Engineer: The target is protease synthase and sporulation negative regulatory protein PAI 1, from Enterobacteriaceae: MNLTIRYAVPADTPTLQTLGKSSYYHHFKELWDCPVELRQFIDSEYAPDQLENSLNDPSVTWLIAESDKPVGFAKISWDRPVSGGNHSGALLNKLYFAPGETGKGYGRILFEKAIEIARHKEQHFFWLQVLKGNDSGRRFYESLGMQHLADEEFTTPKQKSVLHVFGKCI

The starting design is a 71-residue minibinder: SEAREFMEGFRKYLSSEDEEEAEEAFAIFYRLKKEYAARNGLREFSAGMLRKKDWEEMVRHYAKAYAEEEQ

This is the structural model for those sequences.
Amino acid sequence: MNLTIRYAVPADTPTLQTLGKSSYYHHFKELWDCPVELRQFIDSEYAPDQLENSLNDPSVTWLIAESDKPVGFAKISWDRPVSGGNHSGALLNKLYFAPGETGKGYGRILFEKAIEIARHKEQHFFWLQVLKGNDSGRRFYESLGMQHLADEEFTTPKQKSVLHVFGKCI
Amino acid sequence: SEAREFMEGFRKYLSSEDEEEAEEAFAIFYRLKKEYAARNGLREFSAGMLRKKDWEEMVRHYAKAYAEEEQ
Repeated sequence: MNLTIRYAVPADTPTLQTLGKSSYYHHFKELWDCPVELRQFIDSEYAPDQLENSLNDPSVTWLIAESDKPVGFAKISWDRPVSGGNHSGALLNKLYFAPGETGKGYGRILFEKAIEIARHKEQHFFWLQVLKGNDSGRRFYESLGMQHLADEEFTTPKQKSVLHVFGKCI
Repeated sequence: SEAREFMEGFRKYLSSEDEEEAEEAFAIFYRLKKEYAARNGLREFSAGMLRKKDWEEMVRHYAKAYAEEEQ
């Protein structure tokens, strides 16, 4: 095993920005109808001040997965109300790998590390959202024991999409 | 006014054929959307988007305020 996982720190902002923008664009661009909206979403999610604020927020944890270089990352938010339910738990906001770094078993390793941390933080439920058109992501999370809980619609001016909500007790 | 900025930005964004012009209009609209969401305690999802119901209420709010300014 040559993958290590570490907590990200504010000095990792440029690394997270680079990984975040390239991974999202590569994996999800075809699920968006409008390039302007996709670009604004990516720029907003990975803006340096947004990243720095969340890296300093004690209710949020970022992880970086490294081989010989950073190859992926995760973001988890603690104690978040579950969409479509009455409980709270750890929300896996992001779990992404750089182009060319998928299919190596890294996703399971990073996901299971996130679960381990969540258990240590006494979270009893672990949940996430998957865009309906992201079939590979859905199958990945199902293989890890995540169960479909609900669907939610979201809207921009030019796009209407469905998010699948998945969760499990931990 | 905020209502005028929102509605004019929204309309310009939807009608623009030029990508740079569309980006400029969208940036104004996006800022106002985030400010509206914060003031009303609305949740944003991982995708950074509003629930459909909250989106529709926001647009109705600004459309009403804009129409009142035109009278």

How does it sit?

Analyst: The binder's Phe10, Tyr13, Phe26, Phe29 and Trp55 gather around Pro157 in a target loop. Its second helix lies against the target helix bearing Val36, Arg39 and Gln40, and its following loop runs along the target strand around Phe154. None of these binders has been made or assayed; structures and outcomes alike are computed.

Engineer: Binder loop residue Arg43 grazes target Pro81 and Ser83, while Trp55, in helix 3, rests on target Thr155, Thr156 and Pro157. Would you keep or drop Arg43→Met with Trp55→Lys?

Analyst: Drop it; predicted binding suffers badly. No reliable pose emerges. Losing the aromatic ring is a plausible cause, but the replacements aren't separated.

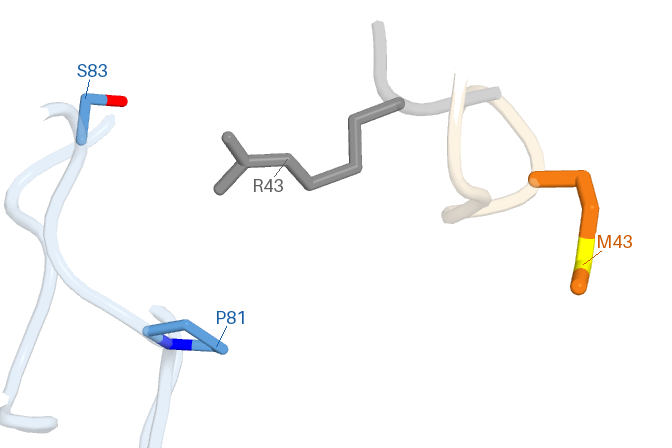
Arg43→Met, overlaid on the earlier pose, with the old side chain gray, the new orange, and target Pro81 and Ser83 blue. In every panel, a dashed line is a polar contact in that particular model; a bond that most other predictions lack is treated as absent in the text.

Engineer: Glu19, in binder helix 2, forms a salt bridge with target Arg39. Does Glu19→Gln improve binding?

Analyst: No, the prediction is roughly neutral, so Glu19 stays. Glutamine only brushes target Val36, suggesting the bridge is dispensable.

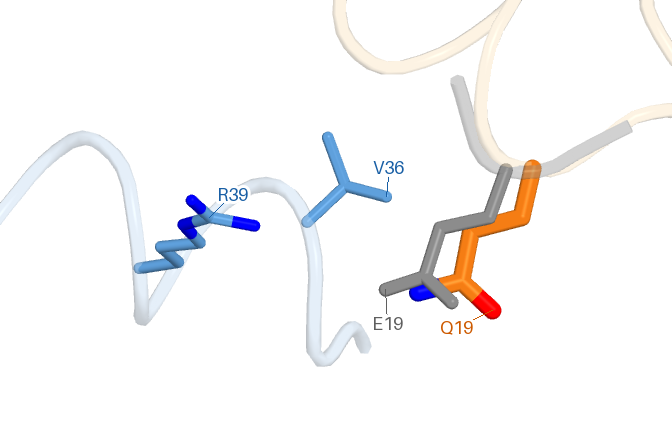
Glu19→Gln beside target Val36 and Arg39.

Engineer: Tyr13, in binder helix 1, touches target Val36, Glu37, Pro157 and Lys158, hydrogen-bonding to Glu37. Binder loop residue Phe45 meets target Gln129, Glu152 and Leu163. With Tyr13→Phe and Phe45→Ser, does the design hold on as well?

Analyst: Yes, and far better in the prediction, so both carry forward. Phe13 keeps the packing without the hydrogen bond, Ser45 meets target Phe154 and Leu163, and binder Ala47 reaches target Trp32. A smaller residue may let the loop settle, though either replacement could be responsible.

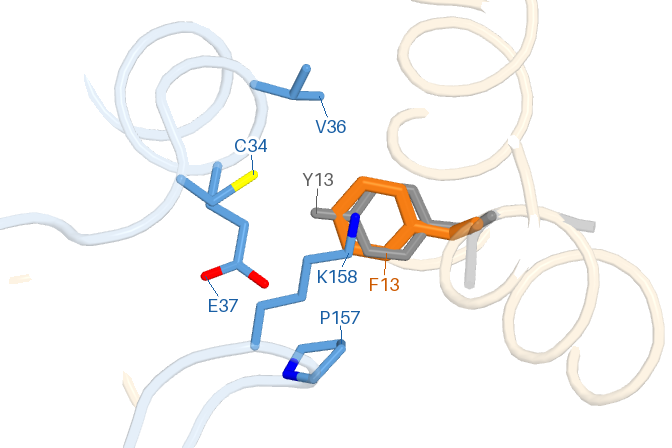
Tyr13→Phe among target Val36, Glu37, Pro157 and Lys158.

Engineer: Take that loop alanine against target Trp32. True or false: Ala47→His weakens binding.

Analyst: False; predicted binding strengthens, making this the best design so far. Histidine hydrogen-bonds to target Tyr24 and nestles against it, Phe28, Leu131 and Leu163. It probably fills a pocket while satisfying a polar group there.

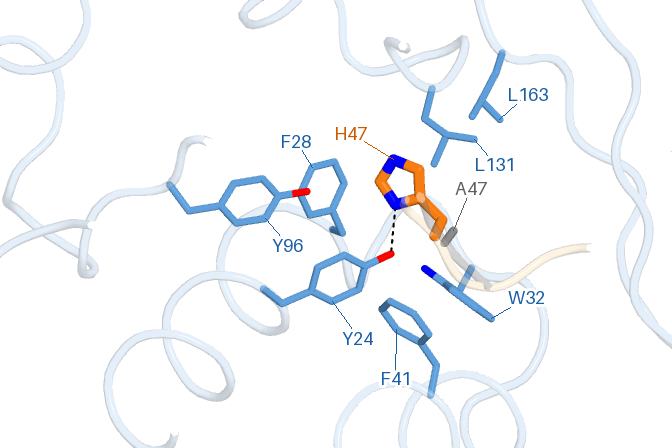
Ala47→His among target Tyr24, Phe28, Trp32, Leu131 and Leu163.

Engineer: Binder Glu19 pairs with target Arg39, and Ser45 now rests on target Phe154. Keep or drop Glu19→Met with Ser45→Tyr?

Analyst: Drop it; modelled binding suffers. The bridge goes, and although Tyr45 adds target Gln129, binder Ser46 loses its backbone hydrogen bond there and His47 loses target Leu163. Since the bridge seemed dispensable, I suspect loop crowding.

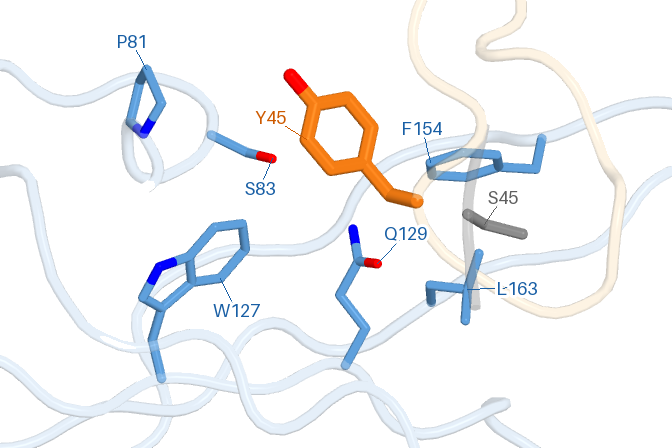
Ser45→Tyr near target Gln129, Phe154 and Leu163.

Engineer: Met49, in the binder loop, lies against target Trp32, Phe154, Thr156 and Ser161. Does Met49→Phe improve binding?

Analyst: No, it makes predicted binding worse. Those partners remain, but binder His47 loses target Leu163. A rigid ring may fit less comfortably than flexible methionine.

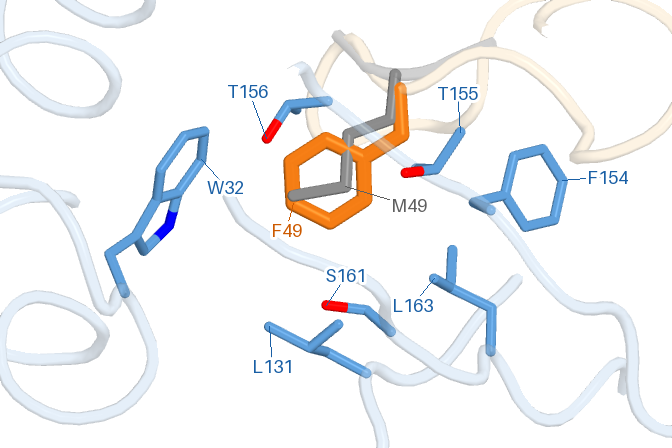
Met49→Phe among target Trp32, Phe154, Thr156 and Ser161.

Engineer: Binder Phe13 contacts target Cys34, Val36, Glu37, Pro157 and Lys158, while Ser45 touches target Phe154. Does a design with Phe13→Met and Ser45→Arg hold on as well?

Analyst: No, it is expected to hold far less well. Arg45 bonds with target Ser83 and Glu152, but Met13 keeps only Pro157, and binder Leu50 loses its backbone hydrogen bond to target Thr155. The new polar contacts apparently cannot compensate.

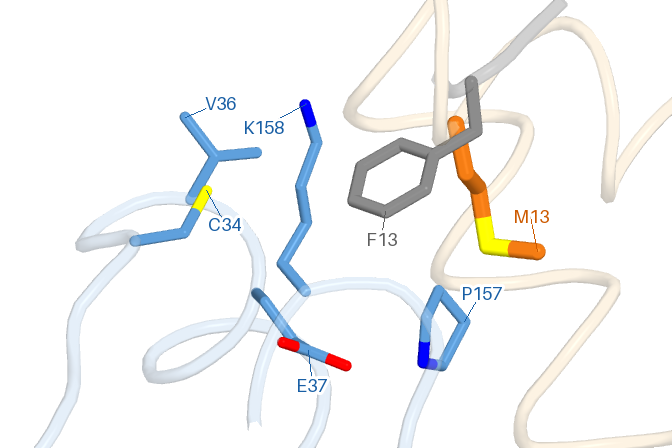
Phe13→Met among target Cys34, Val36, Glu37, Pro157 and Lys158.

Engineer: Glu23, in binder helix 2, touches target Val36 and pairs with Arg39's charge. True or false: Glu23→Tyr weakens binding.

Analyst: False; computed binding barely shifts, and Glu23 stays. Tyrosine hydrogen-bonds to target Gln40 and Asp43, but gives up the salt bridge, and binder Phe26 loses target Val36. Gains and losses may cancel.

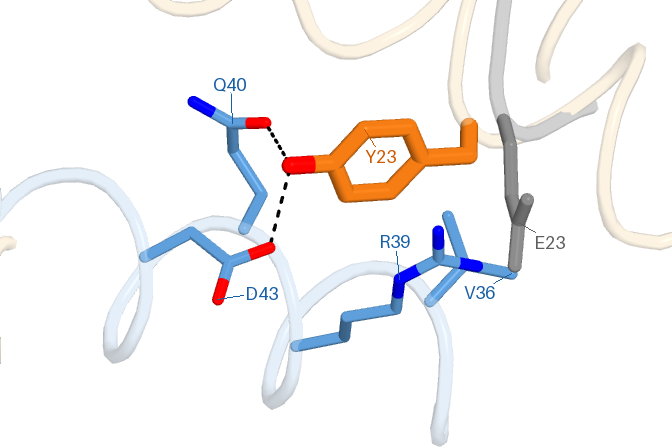
Glu23→Tyr beside target Val36, Arg39, Gln40 and Asp43.

Engineer: Ala27, in binder helix 2, skims target Gln40, and binder Arg43 skims target Pro81. Keep or drop Ala27→Val with Arg43→Gly?

Analyst: Either way; predicted binding hardly moves, so neither carries forward. Valine still only skims Gln40 and glycine finds no lasting partner, suggesting both positions are peripheral here.

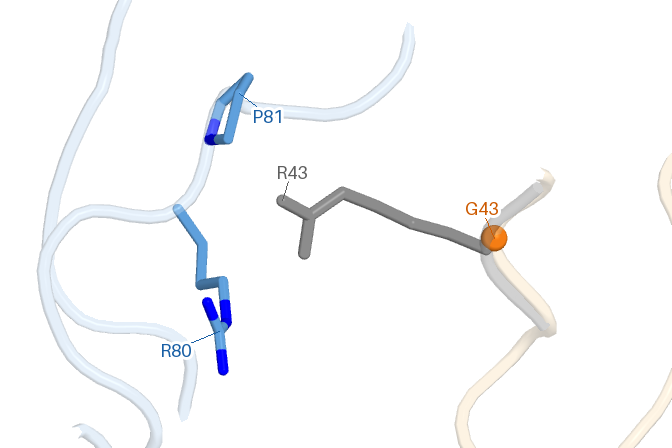
Arg43→Gly near target Arg80 and Pro81.

Engineer: Binder Phe13 spans the target's Val36 helix and Pro157 loop. Does Phe13→Gln improve binding?

Analyst: No, it makes modelled binding far worse. Glutamine keeps target Pro157 and makes a backbone hydrogen bond to Lys158, but binder Phe10 and Leu14 lose their packing against that loop. The ring probably organizes this hydrophobic cluster.

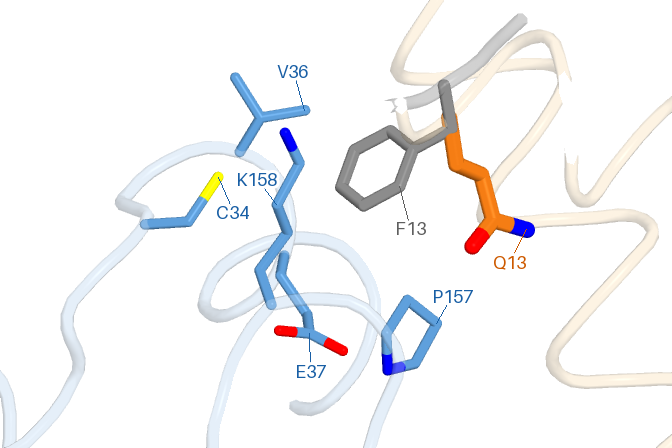
Phe13→Gln among target Cys34, Val36, Glu37, Pro157 and Lys158.

Engineer: In binder helix 2, Phe26 touches target Val36, Glu37, Gln40 and Pro157, and Tyr30 touches target Gln40 and Ser44. With Phe26→Tyr and Tyr30→Phe, does the design hold on as well?

Analyst: Yes, about as well by prediction, though neither is adopted. Both rings keep their partners, so the hydroxyls seem to matter little in this combination.

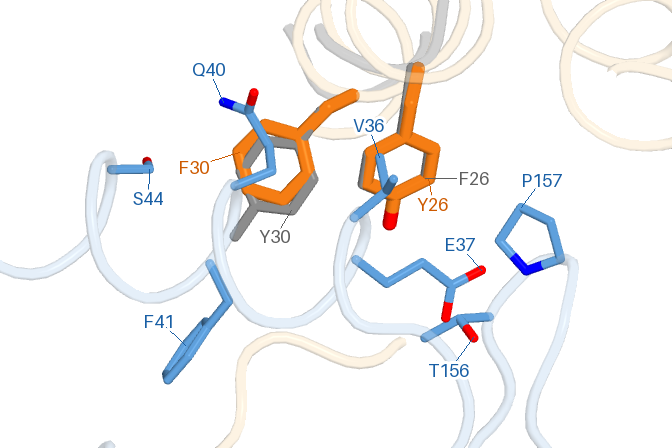
Phe26→Tyr and Tyr30→Phe against target Val36, Glu37, Gln40, Ser44 and Pro157.

Engineer: Binder Tyr30 lies on target Gln40 and Ser44, and binder Ser45 on target Phe154. True or false: Tyr30→Asn with Ser45→Gln weakens binding.

Analyst: True, it is predicted to weaken. Asn30 has no stable contact, Gln45 adds target Gln129, and binder His47 loses target Leu163. Lost ring packing, loop crowding or both could explain it.

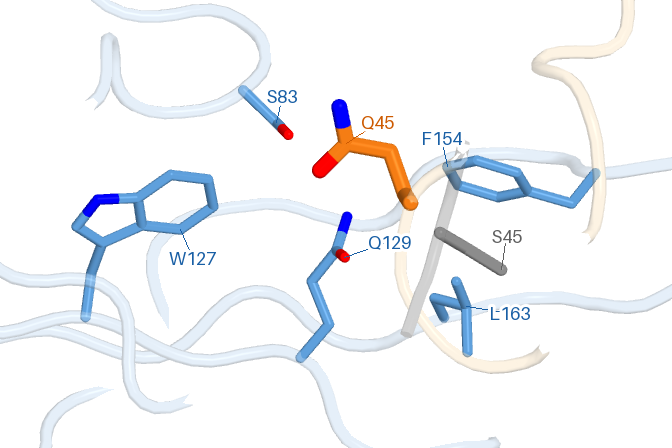
Ser45→Gln near target Gln129, Phe154 and Leu163.

Engineer: Binder Glu23 has its contact with target Val36 and its bridge to Arg39. Keep or drop Glu23→Gln?

Analyst: Either way; expected binding is about level, so glutamate remains. Glutamine touches both partners without the bridge, and binder Glu19 loses its bridge too. Charge pairing here seems to add little.

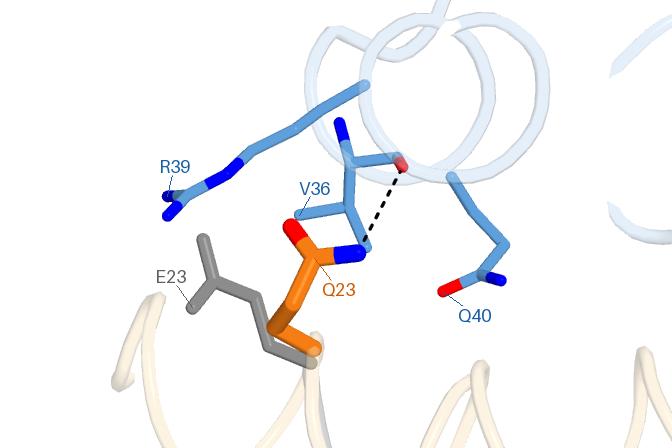
Glu23→Gln beside target Val36, Arg39 and Gln40.

Engineer: Binder His47 hydrogen-bonds to target Tyr24 amid Phe28, Leu131 and Leu163. Does His47→Phe improve binding?

Analyst: No, predicted binding is far worse. Phenylalanine occupies the pocket, trading target Phe28 for Phe41, but cannot make the hydrogen bond. That polar link is probably important.

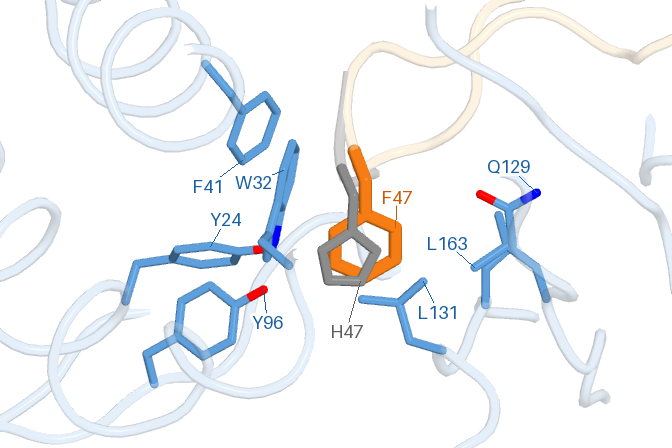
His47→Phe among target Tyr24, Phe41, Leu131 and Leu163.

Engineer: In the binder loop, Ser45 touches target Phe154, and Leu50 pairs backbones with target Thr155. With Ser45→Met and Leu50→Val, does the design hold on as well?

Analyst: No, its computed hold is far weaker. Both contacts survive, but binder Ser46 loses its bond to target Gln129, and His47 loses target Leu163. Methionine's bulk or valine's branching may distort the loop.

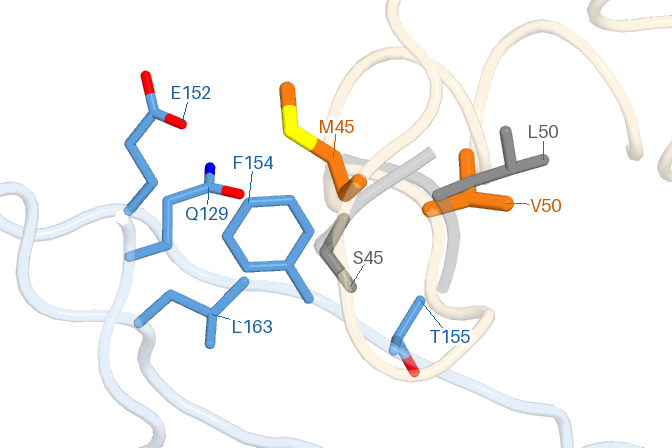
Ser45→Met and Leu50→Val near target Gln129, Phe154, Thr155 and Leu163.

Engineer: Binder Met49 sits among target Trp32, Phe154, Thr156 and Ser161. Its loop neighbour Arg51 bonds with target Ser83 and Glu152 and touches Phe154. True or false: Met49→Tyr with Arg51→Asn weakens binding.

Analyst: True, it becomes far weaker in the model. Tyr49 trades target Ser161 for Thr155, and Asn51 keeps only target Glu152, with a hydrogen bond replacing a salt bridge. Both could contribute, and a ring at 49 has already fared poorly alone.

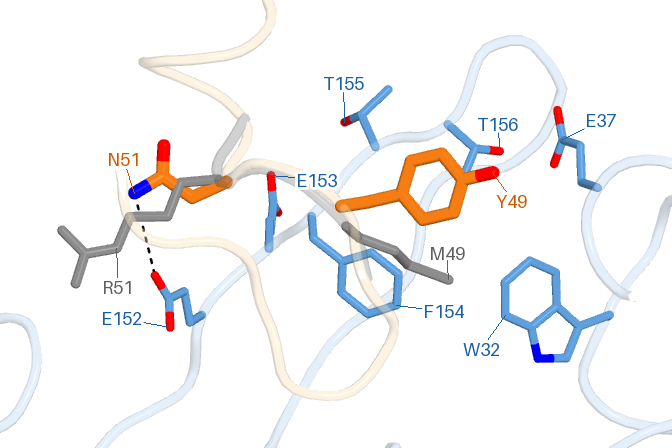
Met49→Tyr and Arg51→Asn near target Trp32, Glu152, Phe154 and Thr155.

Engineer: Binder Phe13 still contacts target Cys34, Val36, Glu37, Pro157 and Lys158. Keep or drop Phe13→Trp?

Analyst: Drop it; predicted binding suffers greatly. Tryptophan keeps every partner and hydrogen-bonds to Glu37, while binder Glu19 loses its seemingly dispensable bridge. The contacts don't explain the drop; the ring may be too large.

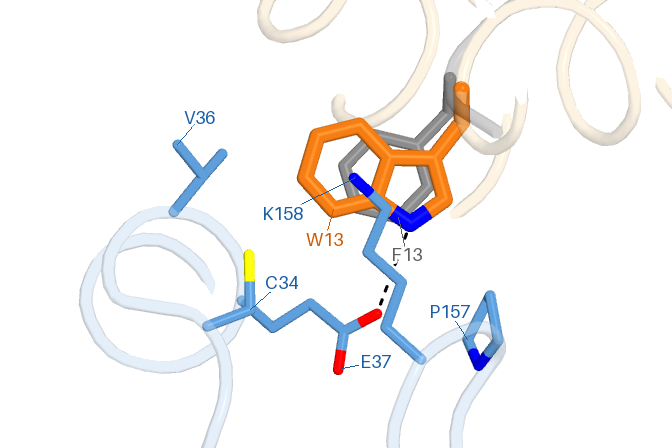
Phe13→Trp among target Cys34, Val36, Glu37, Pro157 and Lys158.

Engineer: Binder Phe26 lies between the target's Val36 helix and Pro157, and binder Trp55 covers target Thr155, Thr156 and Pro157. Does Phe26→Tyr with Trp55→Tyr improve binding?

Analyst: Yes, it is predicted to beat the best design so far, and both are kept. The partners are unchanged, so contacts offer no explanation. Tyr26's earlier neutral pairing hints at Tyr55, but neither is isolated.

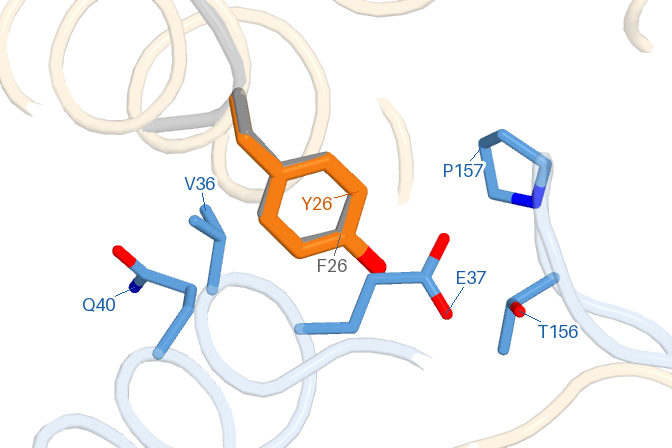
Phe26→Tyr against target Val36, Glu37, Gln40 and Pro157.

Engineer: Which design is best overall?

Analyst: The one combining Tyr13→Phe, Phe26→Tyr, Phe45→Ser, Ala47→His and Trp55→Tyr. It has a confidently modelled interface and is predicted to bind far better than the start: SEAREFMEGFRKFLSSEDEEEAEEAYAIFYRLKKEYAARNGLRESSHGMLRKKDYEEMVRHYAKAYAEEEQ

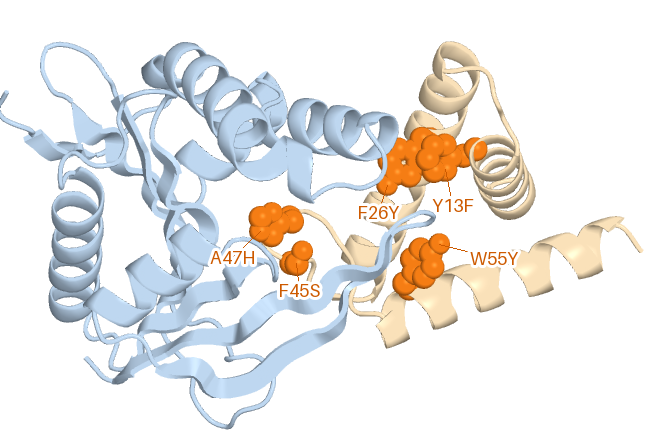
The final complex, with the target pale blue, the binder pale orange and side chains that differ from the start as orange spheres.

Engineer: What does this target want from a binder?

Analyst: The predictions favor aromatic rings at binder positions 10, 13, 26, 29 and 55, surrounding target Pro157. Position 13 is particular: phenylalanine suits it, while glutamine and tryptophan do far worse. In the binder loop, they favor histidine at 47 to bond with target Tyr24, flexible methionine at 49, and probably small serine at 45, though that position never changes alone. Leu50 and Arg51 are best left in place along the target strand, while the binder's charges at 19 and 23 look negotiable. The predictions argue against rings at 49, a purely hydrophobic ring at 47 and, less certainly, bulk at 45 or giving up the rings at 30 and 55.